A nanobody against ribosomal protein uL23, edit by edit

A phenylalanine in a loop near the C-terminus was the most distinctive residue of this site, with several binder side chains gathered around it. The target was large ribosomal subunit protein uL23 from Lachnoclostridium phytofermentans, and the binder was a 120-residue nanobody.

Target sequence: MANLKYYDVILKPIVTEKSMNSMSEKKYSFSVHPEATKTQVKEAVEKMFAGTKVASVNTMNLEGKNRRRGNTSGKTSKTKKAIVQLTADSAEIEIFTGL

Starting nanobody: QVQLQESGGGLVQAGGSLRLSCAASGRGFSEYSVAWFRQTPGKEREFVAAINEDGDRTLYADSVKGRLTISRGNAKNTVSLQMNVLKPDDTAVYYCAAQSFDRGRYESYWGQGTQVTVSS

Backbone model:
Amino acid sequence: MANLKYYDVILKPIVTEKSMNSMSEKKYSFSVHPEATKTQVKEAVEKMFAGTKVASVNTMNLEGKNRRRGNTSGKTSKTKKAIVQLTADSAEIEIFTGL
Amino acid sequence: QVQLQESGGGLVQAGGSLRLSCAASGRGFSEYSVAWFRQTPGKEREFVAAINEDGDRTLYADSVKGRLTISRGNAKNTVSLQMNVLKPDDTAVYYCAAQSFDRGRYESYWGQGTQVTVSS
């Protein structure tokens, strides 16, 4: 099991018009460590945002972008996106950083 | 610590304009995203507008699009909310908030609020 501290799990919020609309349903998007598990994401959210209770986590692995440097080609680092659904009785998170 | 101070609230006639300002004391907030919220008694706090730390991305609630404009100064240490064509429904306490997030280090600060009252 990866030995990630909770402050290494959630890298930053993802705030767009789409994700802002989802916040009304207590659904939040984050960029997370590529090796983070759904359980690690849940625990990190609950520790980081007081009063929250996570109902579910969905993750998506995102490939790095192709990048050229002279005659060589490579990819940037992989990223992982997590969509976190809170329970109906959970406190809300008001997030606008990451816009 | 970041301490936020709103200013510019007051009484205005419907159709009029006000400009709210948000400034920080202590550590500056040029590295923070800033948003305005508003609240009337008996209602939940409502998102109004947000601007990122660079000032190049903004987001507005549907109820204020086209009437309110959020901007930040050249040094990024002040944020303004220009409010045009004000309606009685815009009457509320307006709060400025600043947030940053860096690898699990989440900071969120709120101002005291400034009253805006729009008379018919």

Numbering runs sequentially along each chain and follows no antibody scheme. All structures and outcomes were computed, and none was measured by experiment.

At the start, that phenylalanine, target F96, lay against binder S33, A35, F37, A97 and Q99. The binder's CDR2 loop covered target L99, while CDR3 reached target residues 10 to 13, M48 and F49. Each variant was built on the best design so far, called the current lead, and compared with it. Edited residues always belong to the binder.

1. A50→R + T58→L changed two CDR2 residues: A50 had grazed target F96 and L99, and T58 only L99. The variant was a far poorer predicted binder. It could not be placed reliably on the target, perhaps because a long, charged arginine did not fit beside those hydrophobic side chains.

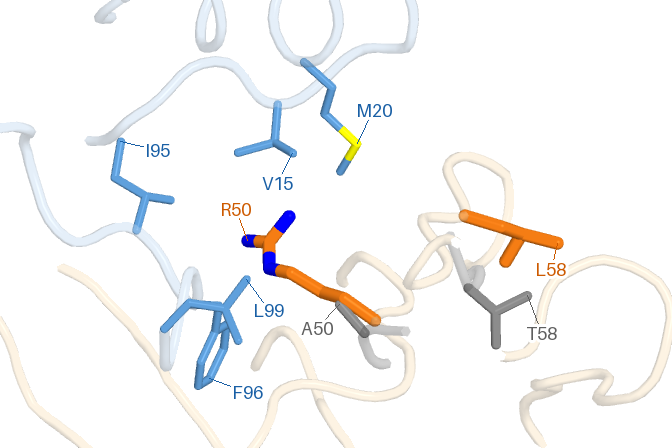
A50→R + T58→L near target M20, F96 and L99, with old side chains gray, new ones orange and target residues blue. Throughout, dashed lines are the polar contacts of just the one model drawn; the text counts only contacts that most of the models share.

2. S33→N + F101→I altered CDR1, where S33 had rested on target F96 and T97, and CDR3, where F101 had spanned target I10, L11, K12, P13 and M48. A far poorer predicted binder resulted, with no dependable pose. Branched isoleucine may have covered that broad patch badly, or asparagine may have crowded F96.

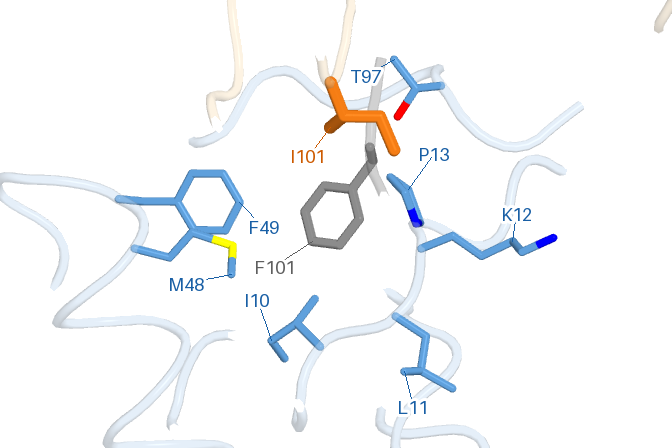
F101→I beside target I10, L11, K12, P13 and M48.

3. Q99→L + S100→L edited neighbors in CDR3. Q99 had hydrogen-bonded to the backbone of target E94, F96 and T97, whereas S100 had only brushed T97. This was a far poorer predicted binder, and its position was uncertain. Leucine's side chain cannot form hydrogen bonds, so losing the glutamine was the likelier cause.

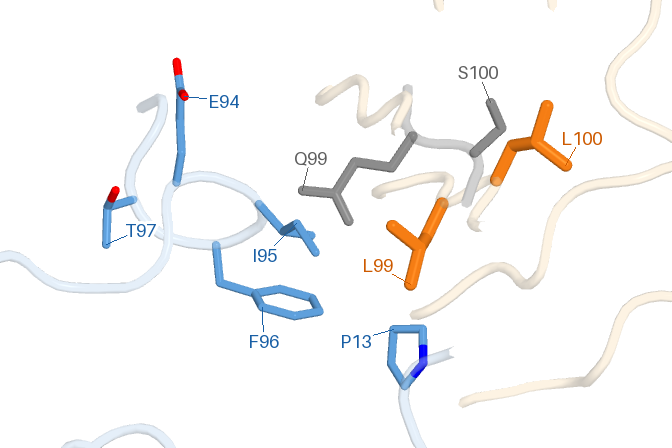
Q99→L + S100→L beside target E94, I95, F96 and T97.

4. N52→F + G104→I replaced a CDR2 asparagine lying on target L99 and a CDR3 glycine that skimmed target Y7, I10 and M48. The pair gave a far poorer predicted binder. No convincing complex emerged. Both edits added bulk, and isoleucine may also have restricted a loop shape that glycine allowed.

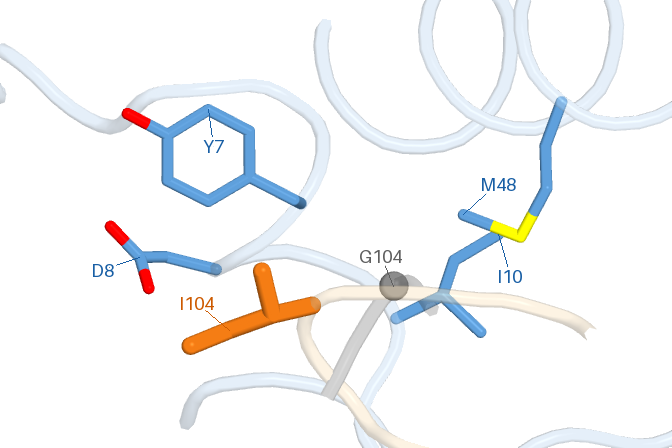
G104→I overlaid on the lead's pose, near target Y7, I10 and M48.

5. F101→L + Y106→M exchanged two CDR3 aromatics. F101 had covered the target patch around P13, and Y106 had lain against target F49 while hydrogen-bonding to the E94 backbone. The variant was a better predicted binder and became the current lead, carrying both edits forward. L101 kept I10, K12 and P13 but lost L11 and M48, and M106 met F49 and T97. Elsewhere, binder S33 traded its F96 contact for a hydrogen bond to T97, F37 reached E94, and binder E44 no longer sat near the like charge of target E92. Flexible methionine may have let the interface settle, although neither edit was tested alone.

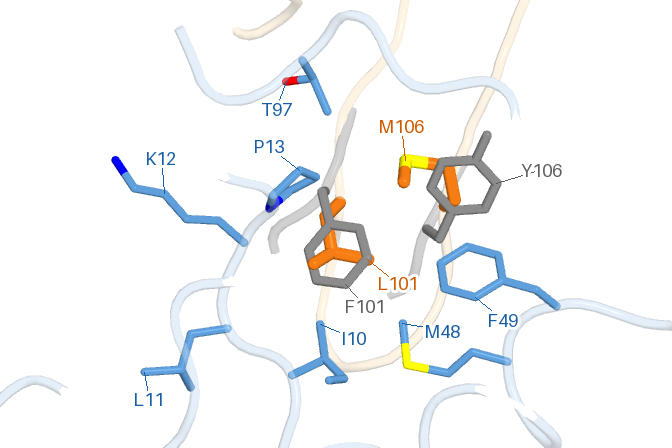
F101→L + Y106→M among target I10, K12, P13, F49 and T97.

6. A35→F + L101→R changed a CDR1 alanine that sat on target F96 and the leucine on target I10, K12 and P13. The result was a poorer predicted binder. It adopted a different pose, with F35 on target V15, M20 and I95, and R101 forming salt bridges to target E92 and E94. The new charge pairs apparently did not make up for the original packing.

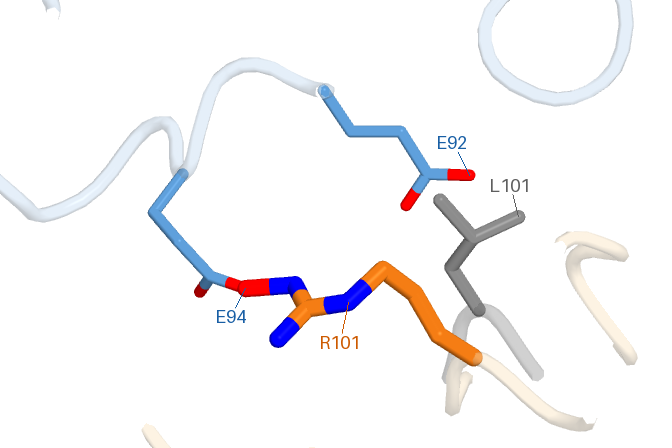
L101→R with target E92 and E94, the lead superposed on the variant's pose.

7. V34→E + G104→R introduced two charges. V34 in CDR1 had been marginally in contact with target F96, and G104 now shared a backbone hydrogen bond with target Y7. This made a far poorer predicted binder, lacking a trustworthy pose. Position 34 usually points into a nanobody's core, where glutamate could have disturbed the fold.

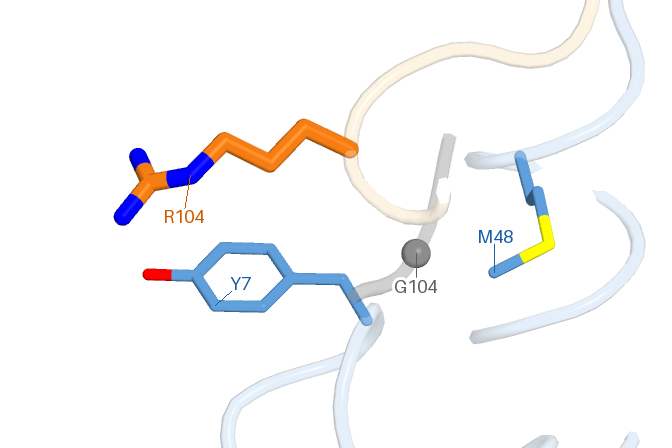
G104→R near target Y7 and M48.

8. A97→F + L101→A enlarged a CDR3 residue pressed against target F96 and shrank the one on target I10, K12 and P13. It proved a far poorer predicted binder, and no binding mode was clear. Plausibly, the new ring took the space F96 needed, while alanine left the other patch uncovered.

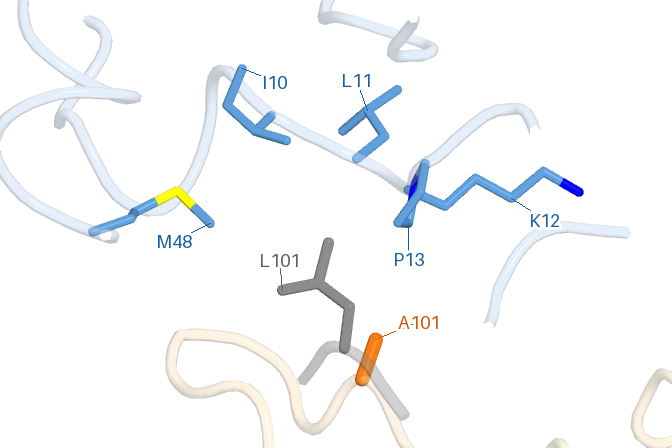
L101→A overlaid on the lead's pose, beside target I10, K12 and P13.

9. A97→S + G104→D put polar residues in place of the alanine on target F96 and the glycine bonded to target Y7. The outcome was a far poorer predicted binder. S97 still met F96, and D104 leaned on Y7 without the backbone hydrogen bond. Binder S33 regained F96 but lost its bond to T97, and binder W110 left target E94. The lost bonds, or a hydroxyl against the F96 ring, could explain the decline.

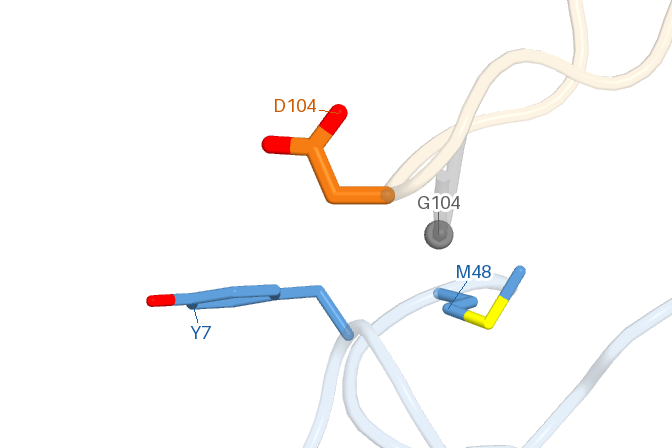
G104→D near target Y7 and M48.

10. V34→L + A35→M lengthened two CDR1 side chains, the first at the fringe of target F96 and the second directly against it. The variant came out a far poorer predicted binder, with no secure placement. Both new residues were hydrophobic, so size was the more probable problem.

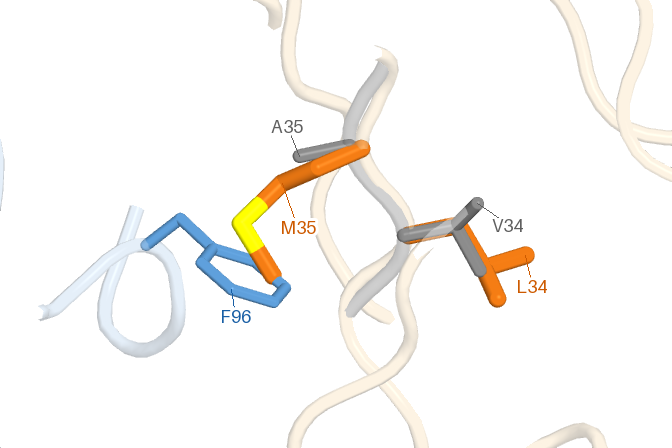
V34→L + A35→M overlaid on the lead's pose, beside target F96.

11. T58→Y + L101→F changed a CDR2 threonine that by now had no stable target contact, and restored the ring where leucine had touched target I10, K12 and P13. A better predicted binder emerged and became the current lead, keeping both edits along with M106. F101 recovered L11 and M48, Y58 just reached target L99, and binder S33 returned to F96. The ring's wider coverage seemed the likelier source of the gain, but a contribution from tyrosine could not be excluded.

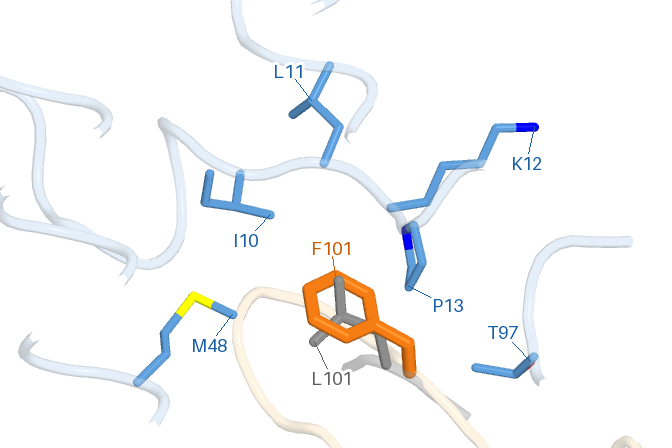
L101→F against target I10, L11, K12, P13 and M48.

12. A50→K + Q99→H replaced the alanine bordering target F96 and L99, and the glutamine bonded to the backbone of target E94, F96 and T97. This pair made a far poorer predicted binder whose pose was unresolved. Histidine can hydrogen-bond but may have lacked glutamine's reach, and lysine, like arginine earlier, brought bulk and charge to a hydrophobic spot.

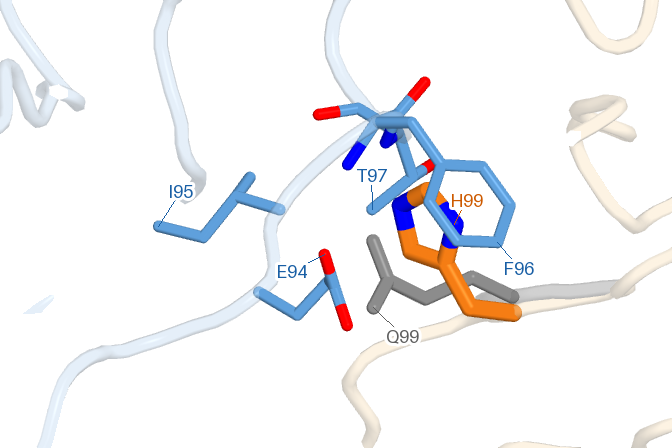
Q99→H overlaid on the lead's pose, beside target E94, I95, F96 and T97.

13. Y58→L + L59→K edited CDR2, where Y58 had grazed target L99 and L59 had nestled among target T16, E17, M20 and L99. It was a far poorer predicted binder. L58 made no lasting contact, K59 retained only M20, and binder S33 lost its hydrogen bond to T97. Lysine formed no salt bridge with E17, suggesting that this position needed hydrophobic packing more than a complementary charge.

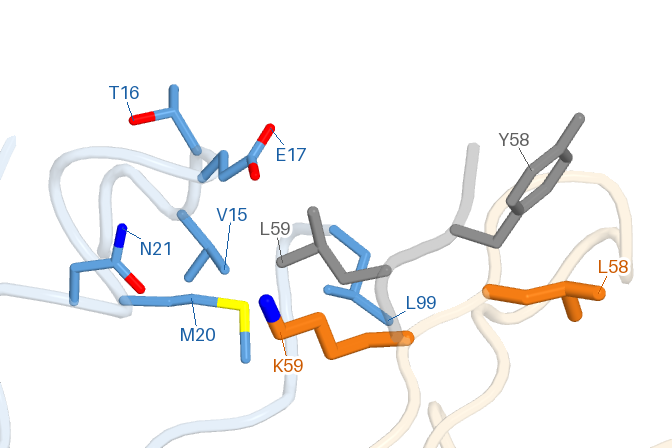
Y58→L + L59→K near target T16, E17, M20 and L99.

14. E53→L + S100→R changed one residue in CDR2 and one in CDR3, each only lightly touching target T97. The variant was about as good a predicted binder as the current lead, which stayed in place. L53 had no persistent contact, R100 remained at the edge of T97, and binder M106 picked up a contact with T97. Both positions were probably peripheral enough to tolerate very different chemistry.

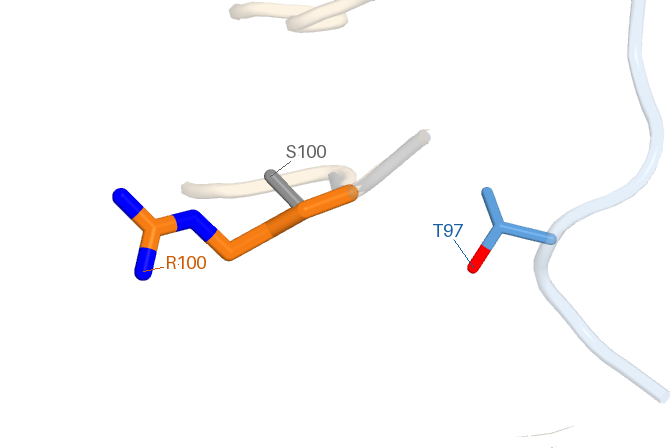
S100→R near target T97.

15. N52→H + S100→L replaced the asparagine on target L99 and the serine skirting target T97. Together they yielded a poorer predicted binder. H52 still rested on L99, and L100 had no steady partner. These small contact changes did not clearly explain the result.

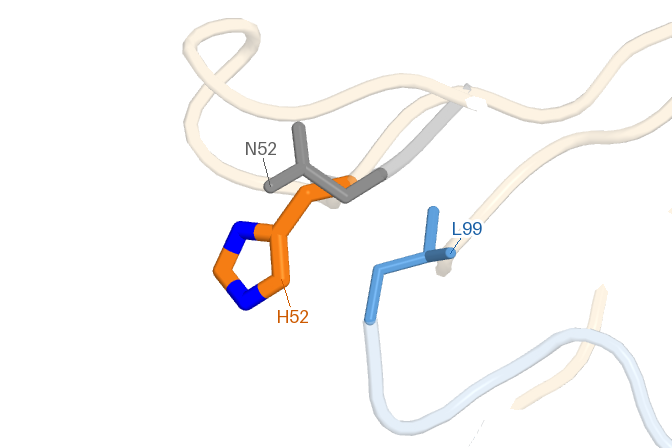
N52→H beside target L99.

16. N52→K + G104→R placed positive charges where asparagine had met target L99 and glycine had lightly touched target Y6, Y7, I10 and M48. The variant was a poorer predicted binder. K52 stayed on L99 and R104 lay against Y7, so neither charge found an acidic partner. This arginine was compatible with a pose, hinting that V34→E had contributed to the larger loss in variant 7, though the leads differed.

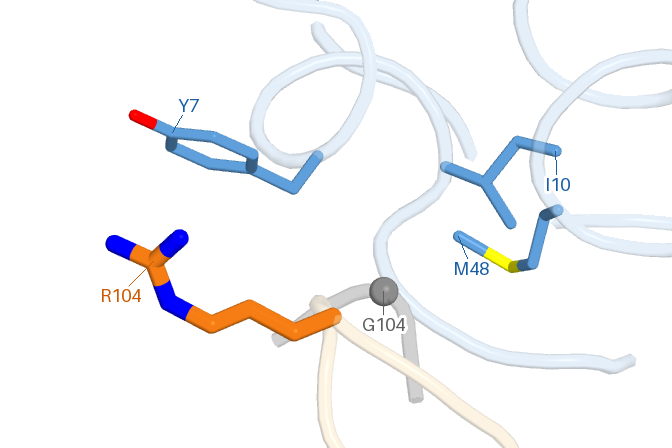
G104→R near target Y7, I10 and M48.

17. A50→Y + G104→L enlarged the alanine next to target F96 and L99 and the glycine next to target Y6, Y7, I10 and M48. A far poorer predicted binder followed, and it could not be positioned with confidence. Since neither new residue was charged, a shortage of room at one or both positions seemed likely.

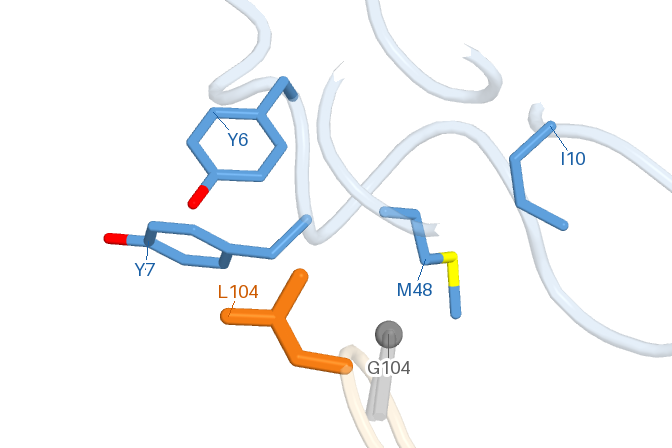
G104→L near target Y6, Y7, I10 and M48.

18. A97→L + A98→F replaced two CDR3 alanines, the first against target F96 and the second scarcely touching it. This was a far poorer predicted binder. L97 and F98 related to F96 much as the alanines had, but framework F37 lost both E94 and F96. The extra bulk may have pushed the target loop off the framework.

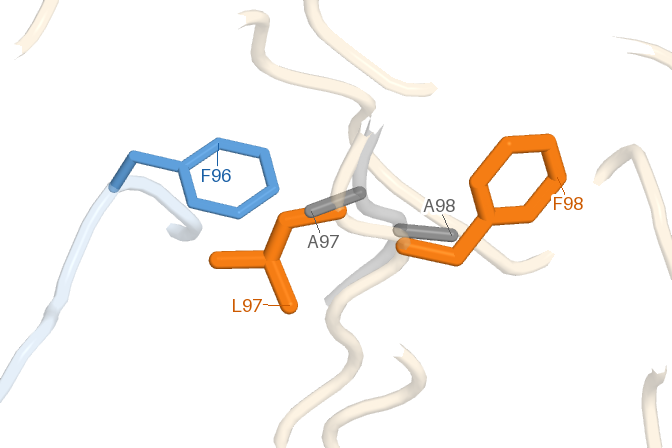
A97→L + A98→F beside target F96.

The best design overall was variant 11, a far better predicted binder than the start, with a confidently modelled interface. It differed from the start only by T58→Y + Y106→M.

Final nanobody: QVQLQESGGGLVQAGGSLRLSCAASGRGFSEYSVAWFRQTPGKEREFVAAINEDGDRYLYADSVKGRLTISRGNAKNTVSLQMNVLKPDDTAVYYCAAQSFDRGRMESYWGQGTQVTVSS

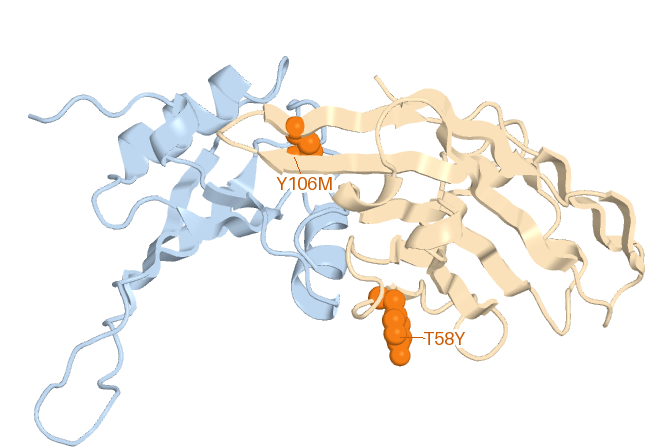
The final complex, with the target pale blue, the binder pale orange and the side chains that differ from the start as orange spheres.

The predictions favor a binder that leaves room for target F96, with alanines at 35, 50 and 97, a small serine at 33 and F37 alongside. They favor glutamine at 99 to hydrogen-bond to the target backbone at E94, F96 and T97. Hydrophobic side chains carry the flanks: phenylalanine at 101 over target I10 to P13 and M48, methionine at 106 on F49 and I95, and leucine at 59 between M20 and L99. The best design also kept N52 against L99 and glycine at 104 near Y7. Its framework R45 and K65 formed salt bridges with target E94 and E17, though these residues were never edited.

The predictions disfavor added bulk or polarity around F96, charges at 59 or 101, and replacing N52, Q99 or G104, while positions 53 and 100 appear more forgiving. Because every variant carried two edits, each of these single-position preferences remains an inference.